# Substitutions in a nanobody designed against ketosteroid isomerase

The target is ketosteroid isomerase from Acidobacteriota: MASNNVETLRAAHESWNRRDFAGVVRNSAESLVYTDNARSLSLNGPDKFREWTEAWAKAFSDGRITKPEYIDAGDIVIARFTAEGTNDGPFGSLPPTGGKMSLPFCEICHFDKQGRIVSGGCYYDQYTLLTQLGHIQPLAEAA

The starting nanobody, numbered sequentially along its chain, is: QVQLVESGGGLVQPGRSLRLSCAASGYPISLVLNAWYRQAPGKQRELVASINTKGITVYADSVKGRFTISRDNGKNTVYLQMNSLKPEDTAVYYCNVGGPGYWGQGTQVTVSS

In silico complex, binder last:
Amino acid sequence: MASNNVETLRAAHESWNRRDFAGVVRNSAESLVYTDNARSLSLNGPDKFREWTEAWAKAFSDGRITKPEYIDAGDIVIARFTAEGTNDGPFGSLPPTGGKMSLPFCEICHFDKQGRIVSGGCYYDQYTLLTQLGHIQPLAEAA
Amino acid sequence: QVQLVESGGGLVQPGRSLRLSCAASGYPISLVLNAWYRQAPGKQRELVASINTKGITVYADSVKGRFTISRDNGKNTVYLQMNSLKPEDTAVYYCNVGGPGYWGQGTQVTVSS
């Protein structure tokens, strides 16, 4: 049986796909700490987390979370999904490239007893992203 | 070590063309995204054009159809062909290699009667 915590995380992902950013943070605790582990960014509070999710949408106007799978571990939920999109906007200091992203993510969120997200983080391969977008050339394969 | 030298700027009349060159030494430009930025007085630096490692190009809306970014990997040089120049194109143009990476000193382009 899917937990309320799984459905909370699913609803946040579906909100992002609709560009409903208020929905993305609706069930986040005010004390939220969210980490982008590929970029070593700590995002304190729902407002900073929301800005981070908006930055992805700005960089990839057609961006979508696809193929989500959820693992229910009680007060921890793990999500795996693919982020897809075309880089048609700036992403922080990085210029738009016109390149296409198809990037596996792993997200881990911790929930309190009230079903609010109190901490979370995502993992993705920054090398894969940068090579997909053509910021860098792939390294030579080992012979 | 890594040096980027822009050339080809100058004073030209509206409607004319210029070709900017950015000669790189100490780093192969083929390994990373290459870009041209410009900064007009009192304005923020803006992307003009980029070419990624796969040859995909991006242009600012204000220059689409008039400017072309290209590169010659053998000469380790990035180019910006600027046609149909307008007074609004007046700026210092900067070559960039590798996003936040390496920047040239800039070359002035002035378009005026």

Nothing here has been measured; every structure and outcome is a computational prediction.

## 1. T53L and V58Y

Due to T53L and V58Y, the predicted interaction is severely undermined. In the binder's CDR2 loop, T53 hydrogen-bonds to the backbone of target G134 through both main chain and side chain, while V58 rests against target P96 and T97. Leucine lacks threonine's hydroxyl and tyrosine adds bulk, but the variant cannot be placed reliably, so either could be responsible.

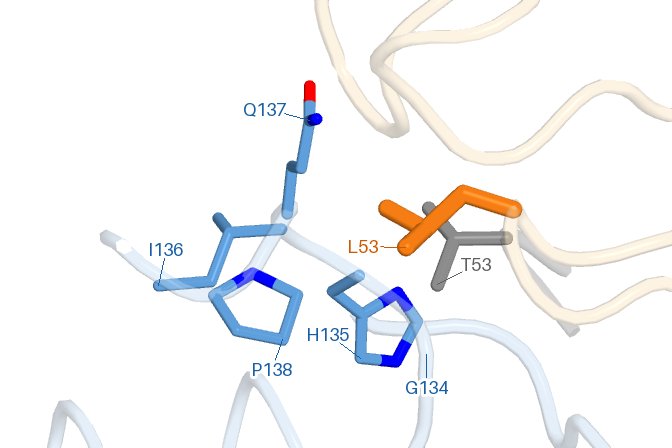
T53L beside target G134 to P138, with the old side chain gray, the new one orange and target residues blue. Here and below, any dashes link polar atoms that lie close in one sampled model; only those that persist from model to model count as bonds in the text.

## 2. L31Y, T53N and I56Q

Swap in L31Y, T53N and I56Q, and the nanobody ends up a far weaker predicted binder, with no dependable docking geometry. Asparagine is polar but may not reproduce threonine's bond to target G134. Glutamine also replaces a hydrophobic side chain that lies against target G98.

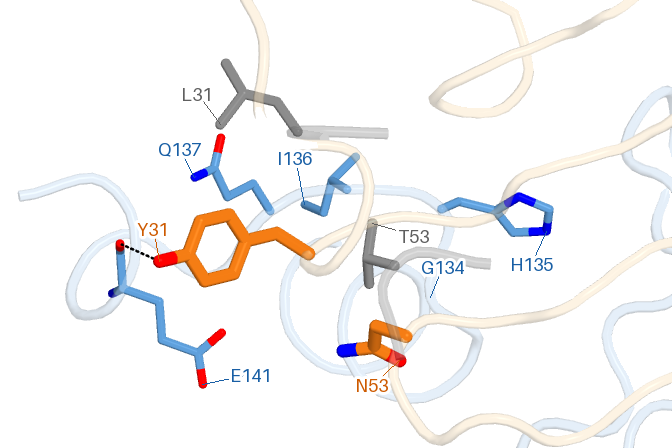
T53N and L31Y near target G134 to Q137.

## 3. V32P, L33D and S50T

The model says V32P, L33D and S50T greatly weaken the interface. The new contacts are uncertain, but in the parent sequence L33 sits against target T97 and H135, where burying a charge would probably be costly. Proline could also distort CDR1, and threonine could disturb the bond from binder S50 to target P96.

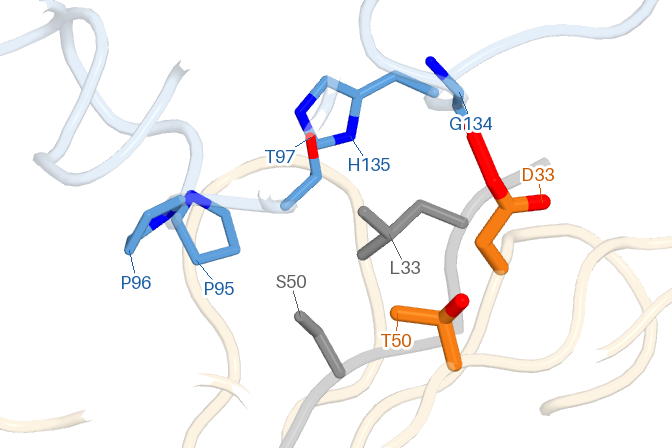
L33D and S50T with target P95 to T97, G134 and H135.

## 4. S30N, L31H and T53V

With S30N, L31H and T53V, the modelled interaction is undermined, and no trustworthy pose emerges. Valine has nearly threonine's shape but cannot make its side-chain hydrogen bond to target G134. That hints that the hydroxyl matters, although the two CDR1 substitutions near target Q137 may contribute.

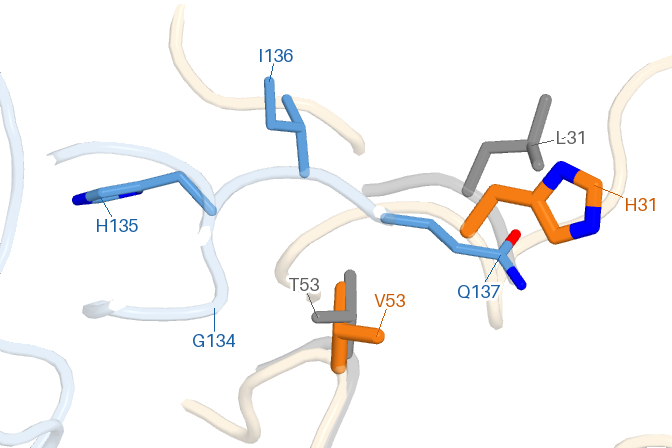
T53V and L31H beside target G134 to Q137.

## 5. L33I and T53R

Put in L33I and T53R, and predicted binding ends up much weaker. Isoleucine keeps position 33 hydrophobic, whereas arginine brings a long, charged chain to where T53 nestles against target G134, I136 and Q137. Arginine is the likelier culprit, though there is no reliable pose to confirm it.

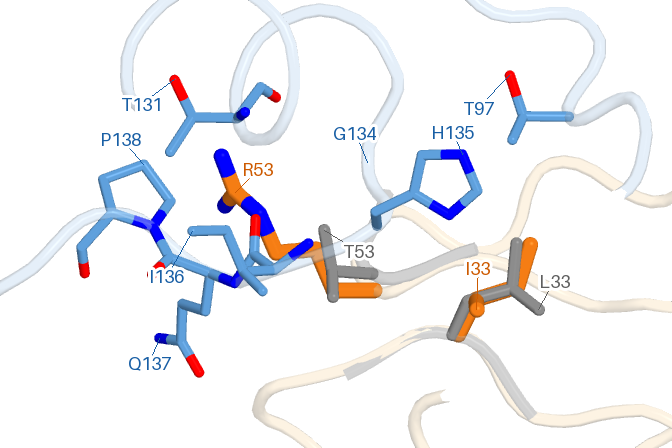
L33I and T53R laid onto the parent's pose, near target T97 and G134 to P138.

## 6. L31F and N52S

The model says L31F and N52S strengthen the interface. F31 keeps the main-chain hydrogen bond to target Q137, while S52 stays against target G134 but loses asparagine's bond to target L133. These contacts do not explain the gain. The variant becomes the parent sequence.

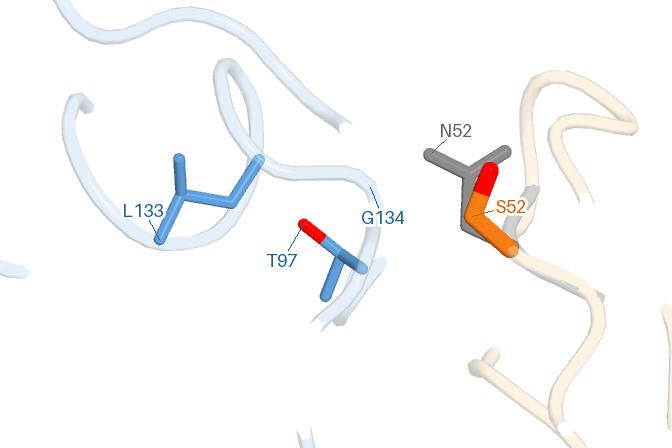
N52S with target T97, L133 and G134.

## 7. S50V and K54Y

Due to S50V and K54Y, the computed interaction is undermined. V50 touches target P95 but gives up serine's hydrogen bond to the target's P96 backbone, and binder L33 loses contact with target T97. Y54 trades lysine's bond to the target backbone at Q132 for one at T131, and leans on G134. The losses around position 50 seem the more plausible cause.

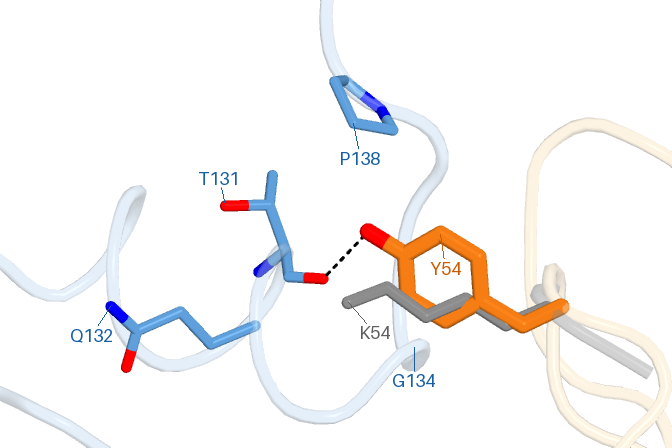
K54Y near target T131, Q132 and G134.

## 8. K54Y and G99S

Swap in K54Y and G99S, and the nanobody ends up a stronger predicted binder. Y54 again bonds to the backbone of target T131, and lies against T131 and G134. In CDR3, S99 only brushes target S93 to P95. The tyrosine's broad ring plausibly supplies the gain, which would implicate S50V in variant 7, but G99S may also help. Both substitutions join the parent sequence.

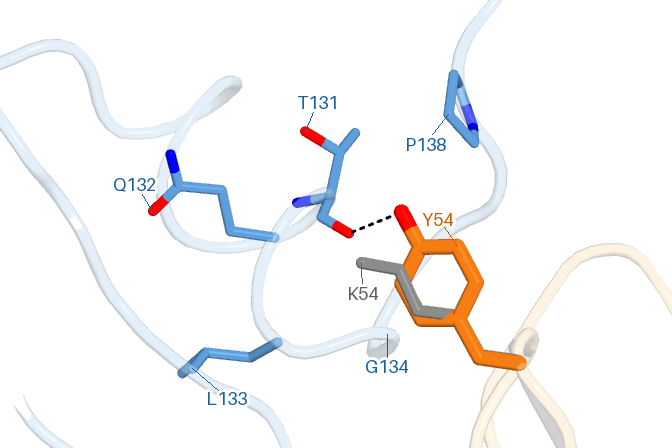
K54Y beside target T131 to G134.

## 9. F31Y, L33I and S52N

According to the model, F31Y, L33I and S52N strengthen the interface. Y31 keeps the contacts with target Q137, and I33 keeps those with target T97 and H135. The visible difference is that N52 regains its hydrogen bond to the backbone of target L133. That may help, although variant 6 improves while losing the same bond. All three are carried forward.

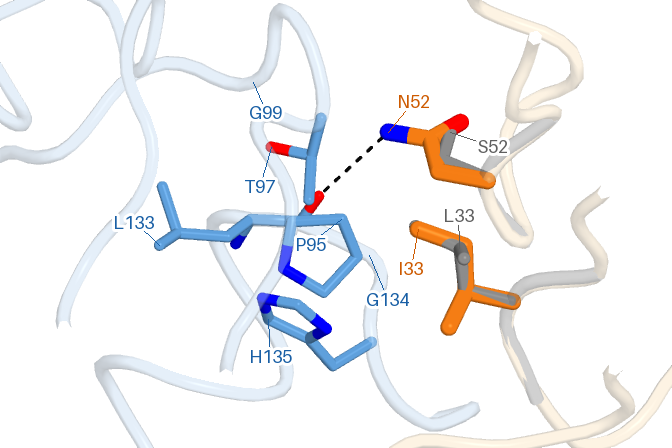
L33I and S52N with target T97 and L133 to H135.

## 10. Y31W and I33L

With Y31W and I33L, the predicted interaction is essentially undisturbed. W31 no longer rests against target Q137 but keeps the main-chain bond to it, and L33 makes the same contacts as isoleucine. Both positions appear to allow some variation. The parent sequence stays as it is.

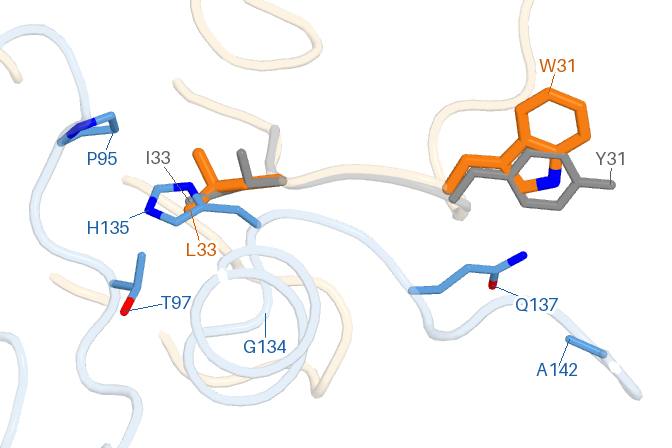
I33L and Y31W near target T97, H135 and Q137.

## 11. T53Y and Y54F

Introduce T53Y and Y54F, and the nanobody is expected to bind far more weakly, with its placement unresolved. A ring at position 53 probably cannot fit threonine's niche beside target G134. Phenylalanine, meanwhile, lacks the hydroxyl through which Y54 bonds to target T131.

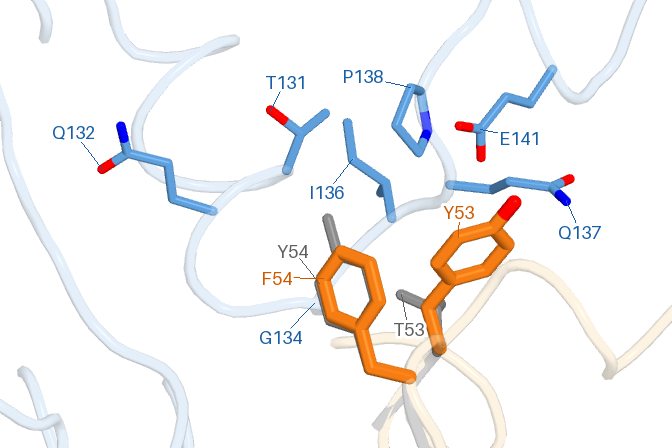
T53Y and Y54F laid onto the parent's pose, near target T131, G134, I136 and Q137.

## 12. Y54K, V58I and P100T

The model says Y54K, V58I and P100T sharply weaken the interface. K54 bonds to target Q132 again, forfeiting tyrosine's contacts with T131 and G134. I58 adds target G98 to its neighbours, and T100, like the proline before it, makes no lasting contact. Losing the tyrosine probably hurts, but the contacts do not account for so large a drop.

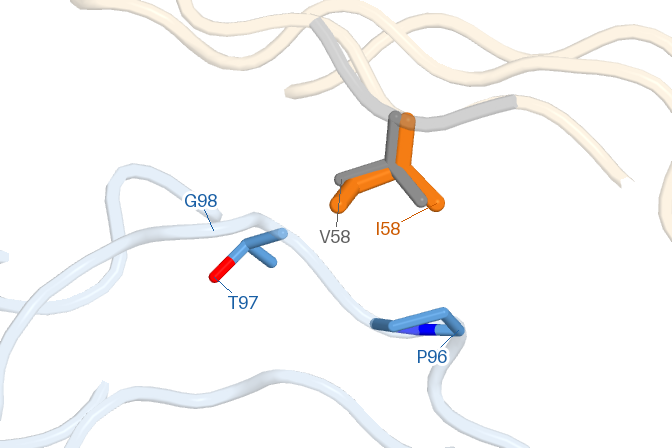
V58I beside target P96, T97 and G98.

## 13. S50D and T53F

Due to S50D and T53F, the modelled interaction is badly undermined, leaving no credible pose. Both substitutions remove a small hydroxyl side chain bonded to the target backbone, at P96 and G134 respectively. Neither charged aspartate nor phenylalanine can take over as a hydrogen-bond donor, which may explain the loss.

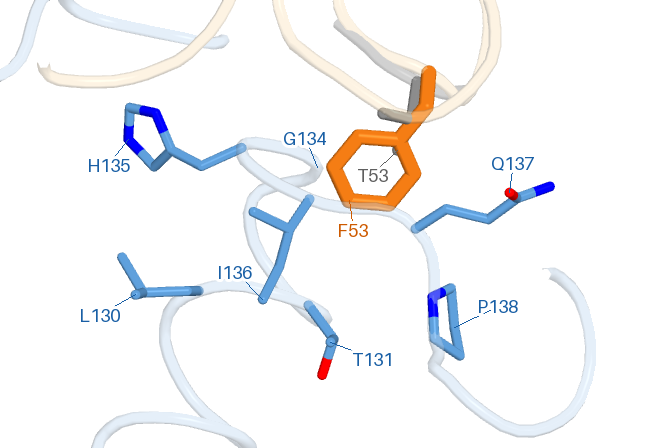
T53F laid onto the parent's pose, beside target G134 to P138.

## 14. Y31W, S50N and N52Y

Swap in Y31W, S50N and N52Y, and predicted binding ends up far weaker, with no well-defined complex. Tryptophan is tolerated in variant 10, so suspicion falls on the other two. Larger side chains there may crowd the interface and break the bonds to target P96 and L133.

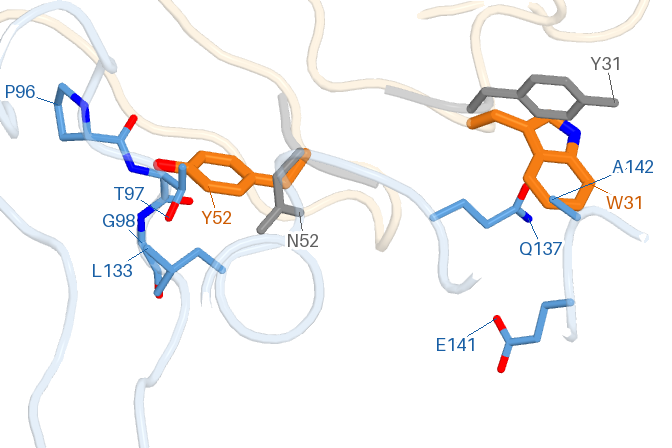
Y31W and N52Y laid onto the parent's pose, near target P96 to G98, L133 and Q137.

## 15. Y31L, I33A and Y54K

In the model, Y31L, I33A and Y54K greatly weaken the interface. The main-chain bonds to target Q137 and H135 survive, but L31 stops resting on Q137, A33 on T97 and H135, and K54 on G134. Binder N52 picks up a contact with target T97, apparently too little to replace the lost packing.

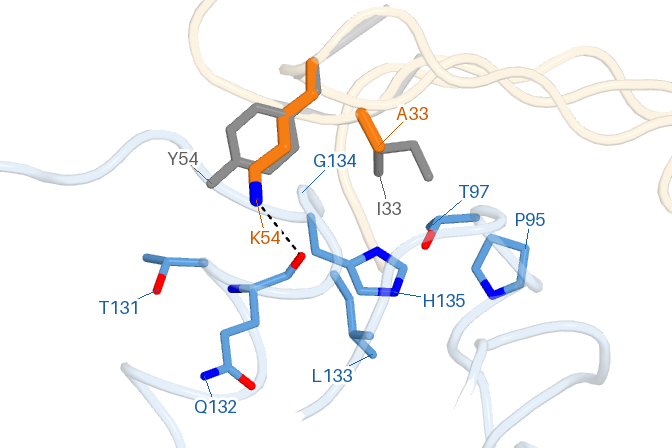
I33A and Y54K with target T97 and T131 to H135.

## 16. Y31F and N52E

With Y31F and N52E, the predicted interaction is heavily undermined and the pose becomes uncertain. F31 serves in earlier parent sequences, so glutamate is the likelier problem. It is longer than asparagine, negatively charged, and unable to donate a hydrogen bond to target L133.

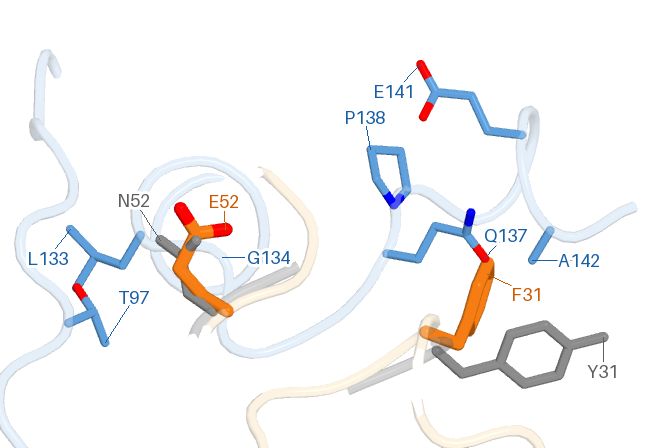
Y31F and N52E laid onto the parent's pose, near target L133, G134 and Q137.

## 17. Y31F, N52D and I56N

Put in Y31F, N52D and I56N, and the nanobody ends up a much weaker predicted binder that cannot be positioned with confidence. Aspartate matches asparagine in size, suggesting that charge or the missing donor is the trouble near target L133. However, I56N also removes a hydrophobic partner for target G98.

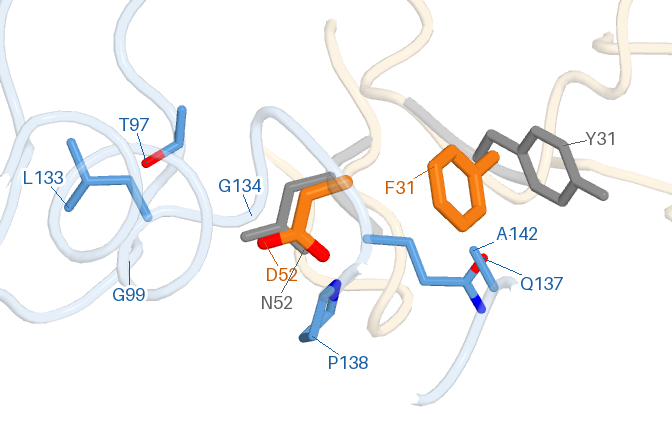
Y31F and N52D laid onto the parent's pose, near target T97, L133, G134 and Q137.

## 18. Y31L and Y54K

The model says Y31L and Y54K weaken the interface. Both positions still hydrogen-bond to the target backbone, but the ring contacts with target Q137 and G134 disappear. Variant 15 differs only by I33A and falls further, which supports a real contribution from the larger side chain at position 33.

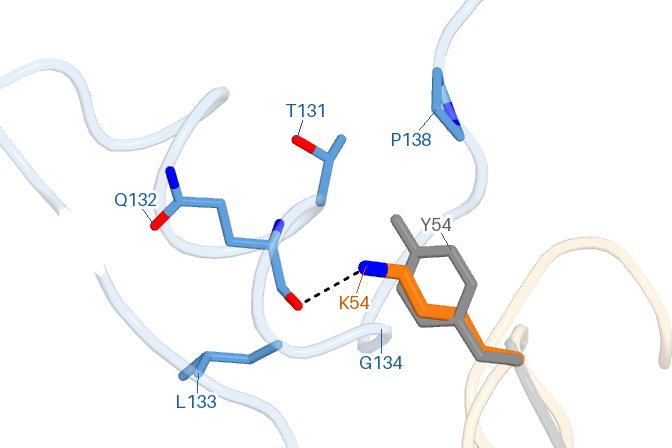
Y54K beside target T131 to G134.

## The resulting design and what the target favors

Variant 9 is the best overall. It differs from the start by L31Y, L33I, K54Y and G99S, and is predicted to be a far better binder, with a confidently modelled interface.

Its sequence is: QVQLVESGGGLVQPGRSLRLSCAASGYPISYVINAWYRQAPGKQRELVASINTYGITVYADSVKGRFTISRDNGKNTVYLQMNSLKPEDTAVYYCNVGSPGYWGQGTQVTVSS

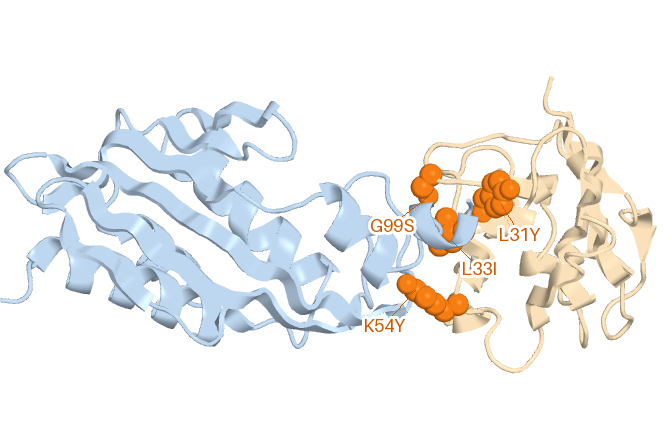
The final complex, with the target pale blue, the binder pale orange and side chains that differ from the start as orange spheres.

The predictions favor a binder that hydrogen-bonds to exposed target backbone along P95 to G98 and T131 to Q137, and surrounds those bonds with close packing. In CDR2, that means compact, neutral, polar side chains: S50 for target P96, N52 for L133 and T53 for G134. Serine is also accepted at 52. Every variant replacing T53 fares worse, though none changes it alone.

Around this core, the model prefers an aromatic residue at binder position 31 beside target Q137, isoleucine or leucine at 33 against T97 and H135, and tyrosine at 54 reaching T131. The binder's hydrophobic L47, I56 and V58 cover the target's P95 to G98 stretch. The predictions argue against acidic residues at binder positions 33, 50 and 52, bulky ones at 52 and 53, removing the hydroxyls at 50 and 53, and shrinking position 33 to alanine.